The target was a glutaredoxin family protein from Nitrospirota.

Target sequence: MITITFYAKDGCWFCDMVEETMNGYQEKYGLEITKIDISTDEDLYDLYRFDIPVLEFEDGTTLHGRIKKQDLLAAISRNMKG

Starting binder: GLSDEEILERIEWGIEYAKVQFPSEEVDKVIEEVEKALKEGKKSKKEIQEEFHKKMKKIAKKWFEEND

Folding the sequences together gives this model.
């Protein structure tokens, strides 16, 4: 089980594409995704507004912005057990 | 649903985001189409946003899957 905190907002087309990709991997890699909408919090919005999508993994790895598929898979692999 | 004002905010945010994160001729053409559609007023803002989102997501998916 790999826990990912996913910061995004409605209207972020790149965020939606990444989310769809993660949902497709969810069963294969055991992903547990917690989505946080930055538009509901002014501090989060100011912090991340053009840096989304932001993915935080349990090991402290953070991916943000123009994330490549290979970077996502590498972060997943680093957080796998076994 | 969303008000026209909320939908317009998403369109405007999406344009700025595209310029910051994905500057390219292909993206510029999509932005130009969106801005023209908004000015002409023949399509609803919801329809414009849906088309914008769909086109940009397709461009983003190609970039996401390409190796550096």
């Amino acid at each position: 089980m790999i826990t990912i905190t996913f910061y995004a907002k409605d209207g972020c087309w790149f965020c939606d594409m990444v989310e769809e990709t993660m949902n497709g991997y969810q069963e294969k890699y055991g992903l547990e995704i917690t989505k946080i909408d930055i538009s509901t919090d002014e501090d989060l919005y100011d912090l991340y507004r053009f840096d989304i999508p932001v993915l935080e993994f349990e090991d402290g790895t953070t991916l943000h912005g123009r994330i490549k598929k290979q970077d996502l898979l590498a972060a997943i692999s680093r957080n796998m057990k076994g | 649903g969303l008000s026209d004002e909320e939908i317009l905010e998403r369109i405007e945010w999406g344009i700025e985001y595209a310029k910051v994160q994905f500057p390219s001729e292909e993206v510029d053409k999509v932005i130009e189409e969106v801005e023209k559609a908004l000015k002409e007023g023949k399509k609803s803002k919801k329809e414009i946003q849906e088309e914008f989102h769909k086109k940009m997501k397709k461009i983003a998916k190609k970039w996401f899957e390409e190796n550096d």

All structures and outcomes here are computed predictions, and none was tested experimentally.

In round 1, with E66→K + D68→E applied to the starting binder, predicted binding stayed about flat, and the parent was kept. Position 66 still hydrogen-bonded to target K68 through its backbone, which needs no particular side chain. Position 68 lost its salt bridge to that lysine, while binder E16 gained one to target R49.

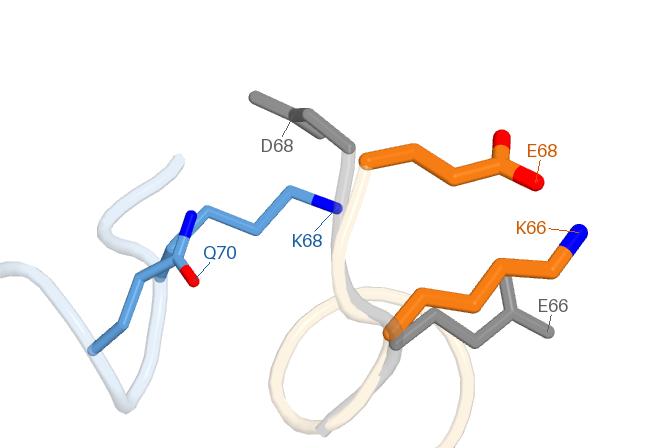
E66→K + D68→E near target K68 and Q70, with old side chains gray, new ones orange and target residues blue. Dashes in these pictures mark polar contacts in a single prediction; the text goes by what most predictions agree on, which may be fewer bonds.

In round 2, W63→E hardly altered predicted binding and was not kept. The tryptophan had rested against target F14, R66 and K68. Glutamate instead formed a salt bridge with R66, which may have offset the lost packing.

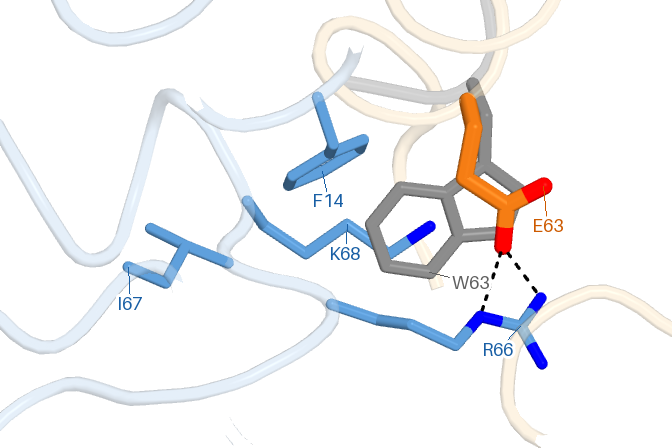
W63→E beside target F14, R66, I67 and K68.

Computed for M56→H + F64→W in round 3 was far weaker binding. Histidine still met target W13, and the new tryptophan lay among target F14, M17 and T21, but position 64 lost its backbone hydrogen bond to target K69. Binder W63 and E66 also lost their bonds to target K68. The larger ring may have displaced the helix end, though neither mutation was isolated.

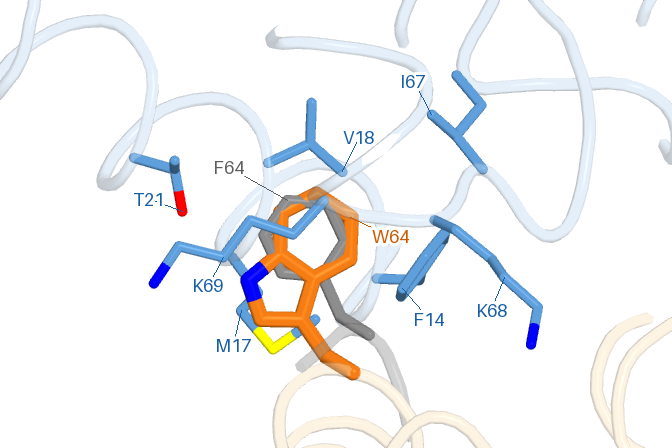
F64→W among target F14, M17, T21 and K69.

When F64→H was applied alone in round 4, predicted binding fell sharply. Phenylalanine had spanned target F14, M17, T21 and I67 through K69, whereas histidine reached only M17. The smaller, more polar ring apparently could not fill this largely nonpolar site.

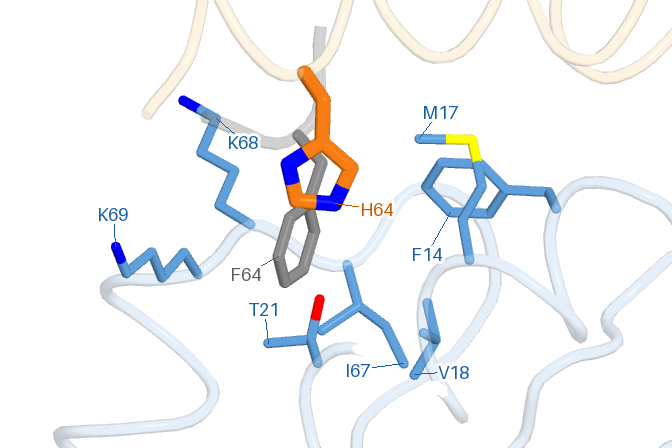
F64→H among target F14, M17, T21 and I67.

In round 5, M56→R + E65→M greatly reduced predicted binding. Arginine stayed against target W13 and bonded to the backbone of target G11, and methionine met target K69. However, binder E16, Y17 and Q21 each lost a contact, so accommodating the pair may have disturbed helix 1.

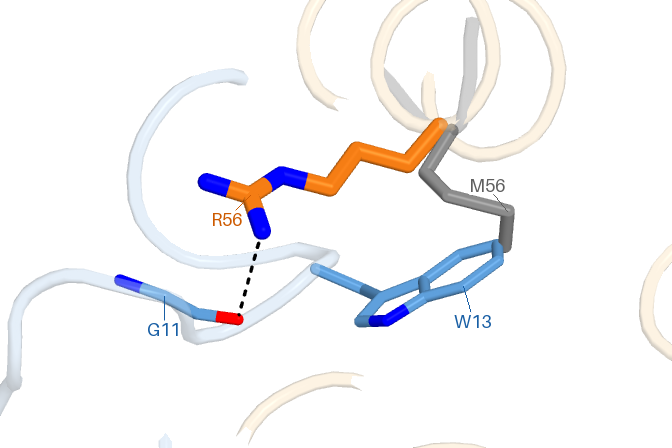
M56→R beside target G11 and W13.

For A18→I + M56→E in round 6, the computed result was much weaker binding. Both original residues had touched target W13. Isoleucine lost that contact, while glutamate kept it, probably an unfavorable place for a negative charge. Binder H53 and K57 also lost their polar links to target D16 and E20.

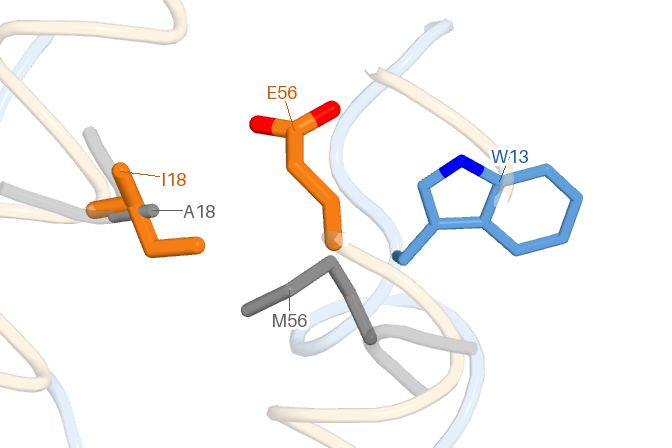
A18→I + M56→E around target W13.

With W13→Q + Y17→N applied to the binder in round 7, predicted binding dropped steeply. The two aromatics had covered target K9, G11 through F14, F50 and I52, and had bonded to the target backbone. Neither smaller polar replacement made appreciable contact, which likely explained the loss.

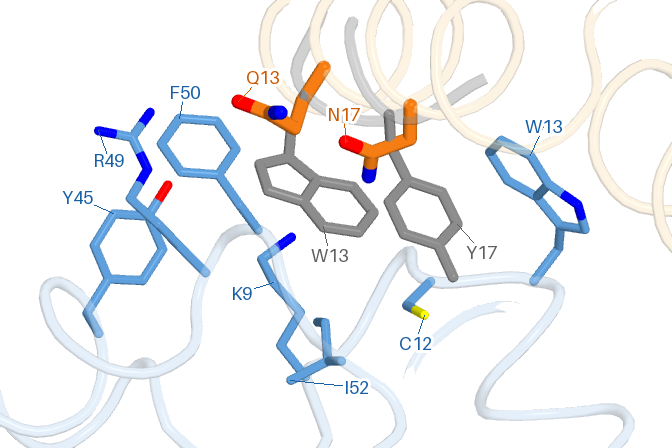
Binder W13→Q + Y17→N near target C12, W13, F50 and I52.

In round 8, W63→K + D68→N left predicted binding about the same, so the parent stood. Lysine only grazed target K68, giving up the tryptophan's packing, and asparagine lost the terminal salt bridge. As in rounds 1 and 2, these binder side chains appeared dispensable.

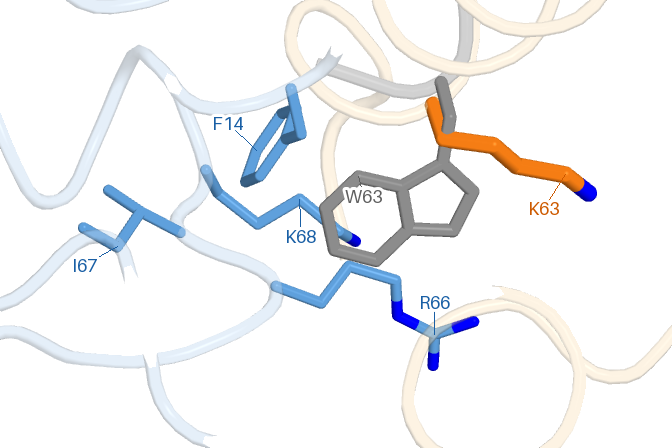
W63→K beside target F14, R66 and K68.

The prediction for M56→Y + F64→D in round 9 was far weaker binding. The binder could not be placed reliably, so no new contacts could be read. A carboxylate would plausibly suit the nonpolar site around target M17 poorly, but the tyrosine may also have contributed.

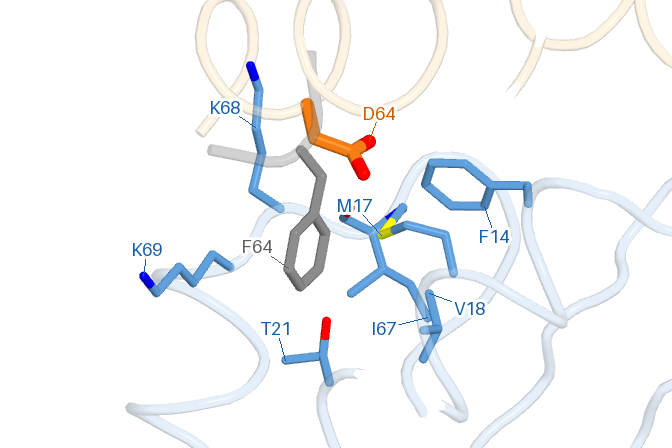
F64→D, laid onto the earlier design's pose, near target F14, M17 and T21.

When Q21→F + D68→N was applied in round 10, predicted binding went up, and this design became the parent. Phenylalanine traded glutamine's hydrogen bond to the backbone of target F50 for packing against that residue, while retaining the contacts with target R66. Binder G14 and F52 newly engaged target W13, and position 68 again lost its salt bridge. Added nonpolar contact was a plausible cause, although Q21→F was never tried alone.

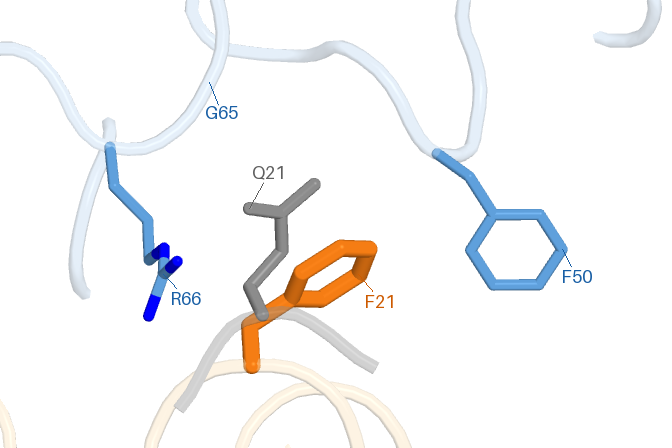
Q21→F beside target F50, G65 and R66.

In round 11, binder W13→F + K61→R boosted predicted binding, and both mutations were carried forward. Phenylalanine kept the packing against target K9, G11, C12 and I52, without the hydrogen bond to target Y45 seen in the parent. Arginine stayed on target M17 and exchanged a hydrogen bond to target T21 for a salt bridge to E20. Either the more compact ring or the charge pair could have helped.

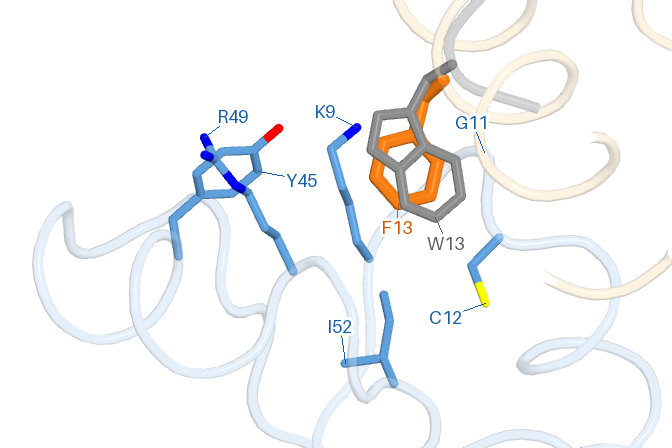
Binder W13→F among target K9, C12, Y45 and I52.

Computed for R10→Y + A60→I in round 12 was much weaker binding. The binder adopted a different pose, and the salt bridge from position 10 to target D10 vanished. Alanine had sat against target W13, F14 and M17, whereas isoleucine met M17 and E20. Its branched side chain may not have fitted, though the lost charge could also have mattered.

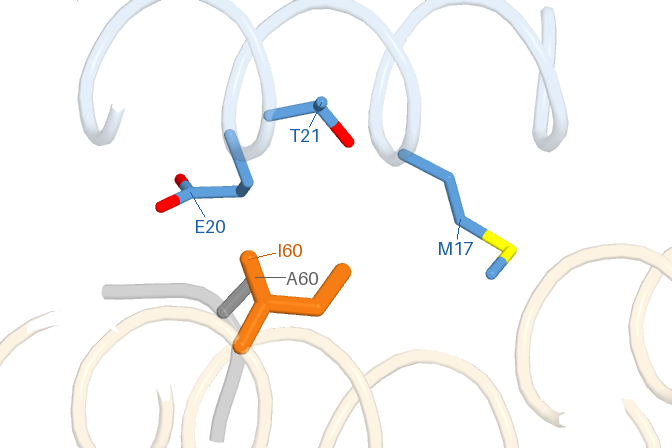
A60→I near target M17, E20 and T21, with the old binder laid onto the new pose.

With Y17→L applied in round 13, predicted binding rose, giving a new parent. Leucine kept target C12 and W13 but gave up F14 and I52, including tyrosine's hydrogen bond to the I52 backbone. Binder F21 left target F50 and gained W13, F14 and G65. The smaller residue seemingly let that neighboring ring settle against the target's aromatic pair.

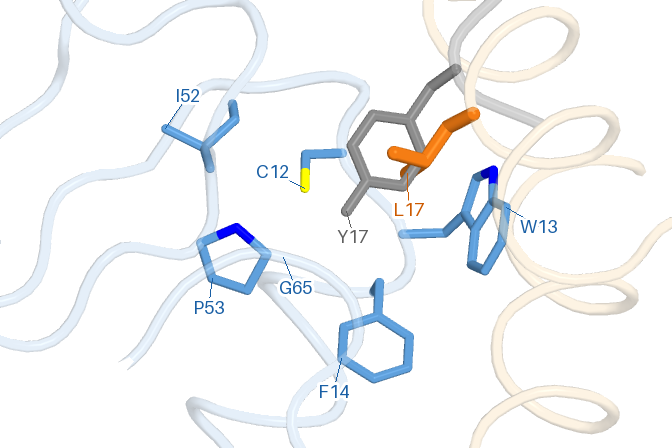
Y17→L among target C12, W13, F14 and I52.

In round 14, K57→L made little difference to predicted binding and was not adopted. Leucine still lay against target D16 and M17 but lost the salt bridge to E20, and binder R61 lost its hold on target M17 and T21. Those interactions seemed to bring little net benefit.

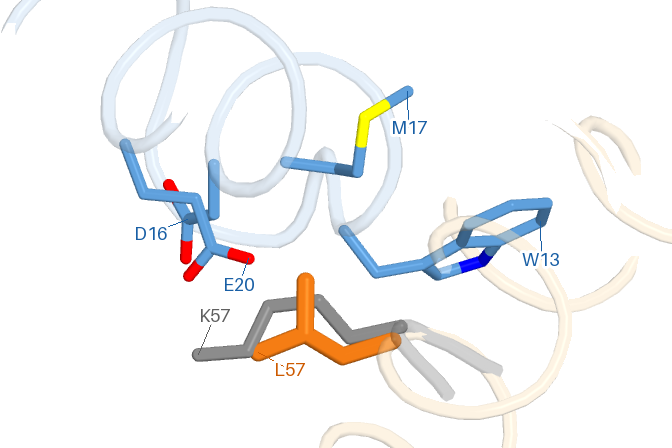
K57→L beside target D16, M17 and E20.

For H53→Y + F64→L in round 15, computed binding was far weaker. Tyrosine replaced histidine's hydrogen bond to target D16 with one to the backbone of target G11. Leucine made a backbone bond to target K69 but lost packing against T21 and K69. Binder F21 also left target W13, and the pair alone could not show which mutation was responsible.

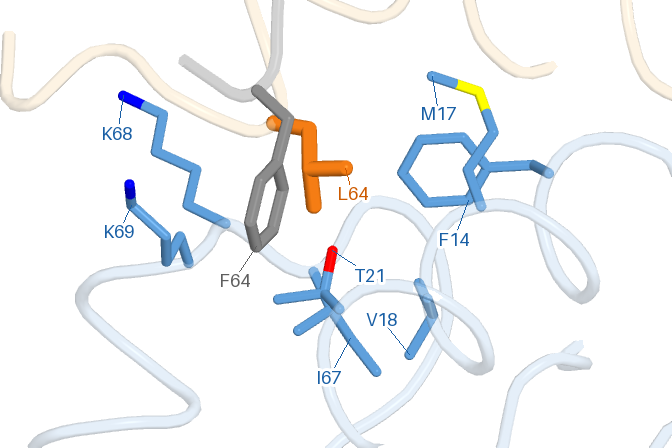
F64→L among target F14, M17, T21 and K69.

When R10→M was applied in round 16, predicted binding stayed roughly level, and the parent remained. Methionine preserved the contact with target D10 and G11 without a salt bridge, suggesting that a positive charge was not essential here.

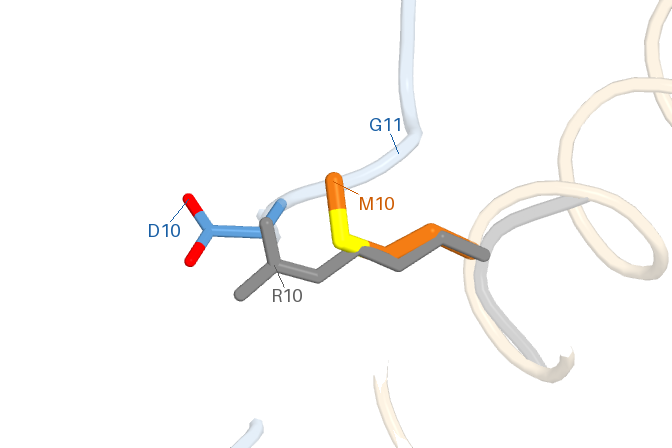
R10→M beside target D10 and G11.

In round 17, F64→L alone reduced predicted binding severely. Leucine retained target M17 and K68 but no longer reached T21 or K69, and binder F21, F22 and H53 lost contacts too. Hydrophobicity alone appeared insufficient without the phenyl ring's size and flat shape.

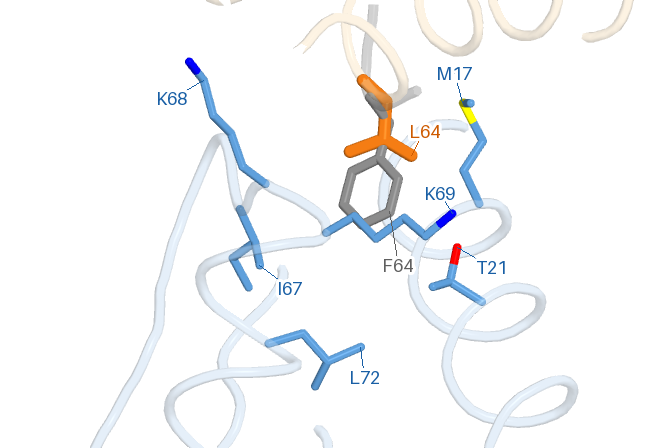
F64→L among target M17, T21, K68 and K69.

The prediction for E9→K + F64→Q in round 18 was much weaker binding. The charge reversal removed a salt bridge to target K9. Glutamine bonded to the backbone of target I67 and K69 but lost T21. Polar bonds seemingly did not make up for the ring and the lost charge pair, whose effects were not separated.

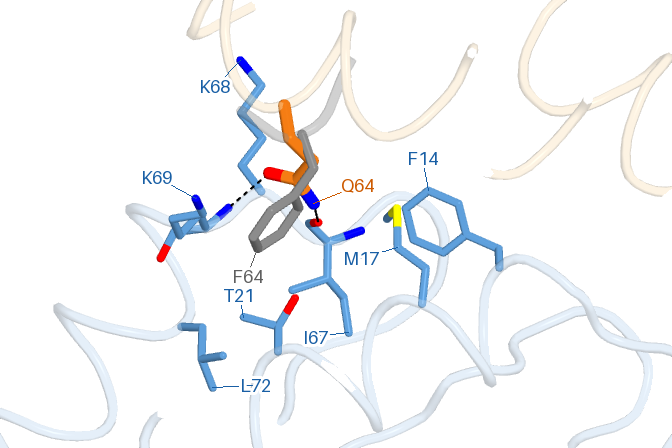
F64→Q among target M17, T21, I67 and K69.

With R10→K + A18→R applied in round 19, predicted binding went far down. Lysine stayed beside target D10 and G11 without the salt bridge, and binder E9 lost its bridge to target K9. Arginine only brushed target W13, where alanine had fitted closely. Since position 10 had tolerated methionine, bulk or charge at 18 was the likelier, though unproven, cause.

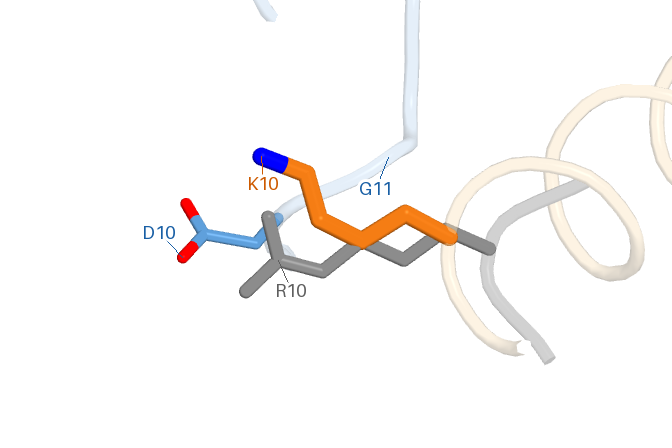
R10→K beside target D10 and G11.

The best design was the parent from round 13, carrying W13→F + Y17→L + Q21→F + K61→R + D68→N. It was predicted to bind far better than the start, with a confidently modelled interface.

Final binder: GLSDEEILERIEFGIELAKVFFPSEEVDKVIEEVEKALKEGKKSKKEIQEEFHKKMKKIARKWFEENN

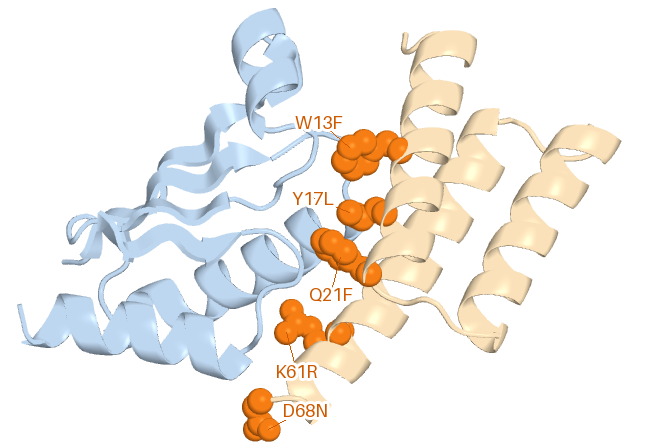
The final complex, with the target pale blue, the binder pale orange and side chains that differ from the start as orange spheres.

The predictions favored a binder that covered target W13, F14 and M17 with closely fitting nonpolar side chains. The clearest requirement was binder F64, set against target M17, T21, K68 and K69: histidine and leucine each fared far worse alone, as did every pair that replaced it. On helix 1, the favored combination was binder F13 against target C12 and I52, a compact L17, and F21 across target W13, F14 and R66, with binder F22 alongside.

The predictions also favored keeping binder A18 and A60 small and retaining M56, all against target W13, though that evidence came only from paired mutations. They argued against bulk at 18 or 60, charge at 56, and small polar residues at 13 and 17 together. Binder positions 57, 63, 66 and 68 tolerated the substitutions tried, and position 10 accepted methionine, so individual salt bridges generally appeared to matter less than the fit of the nonpolar core.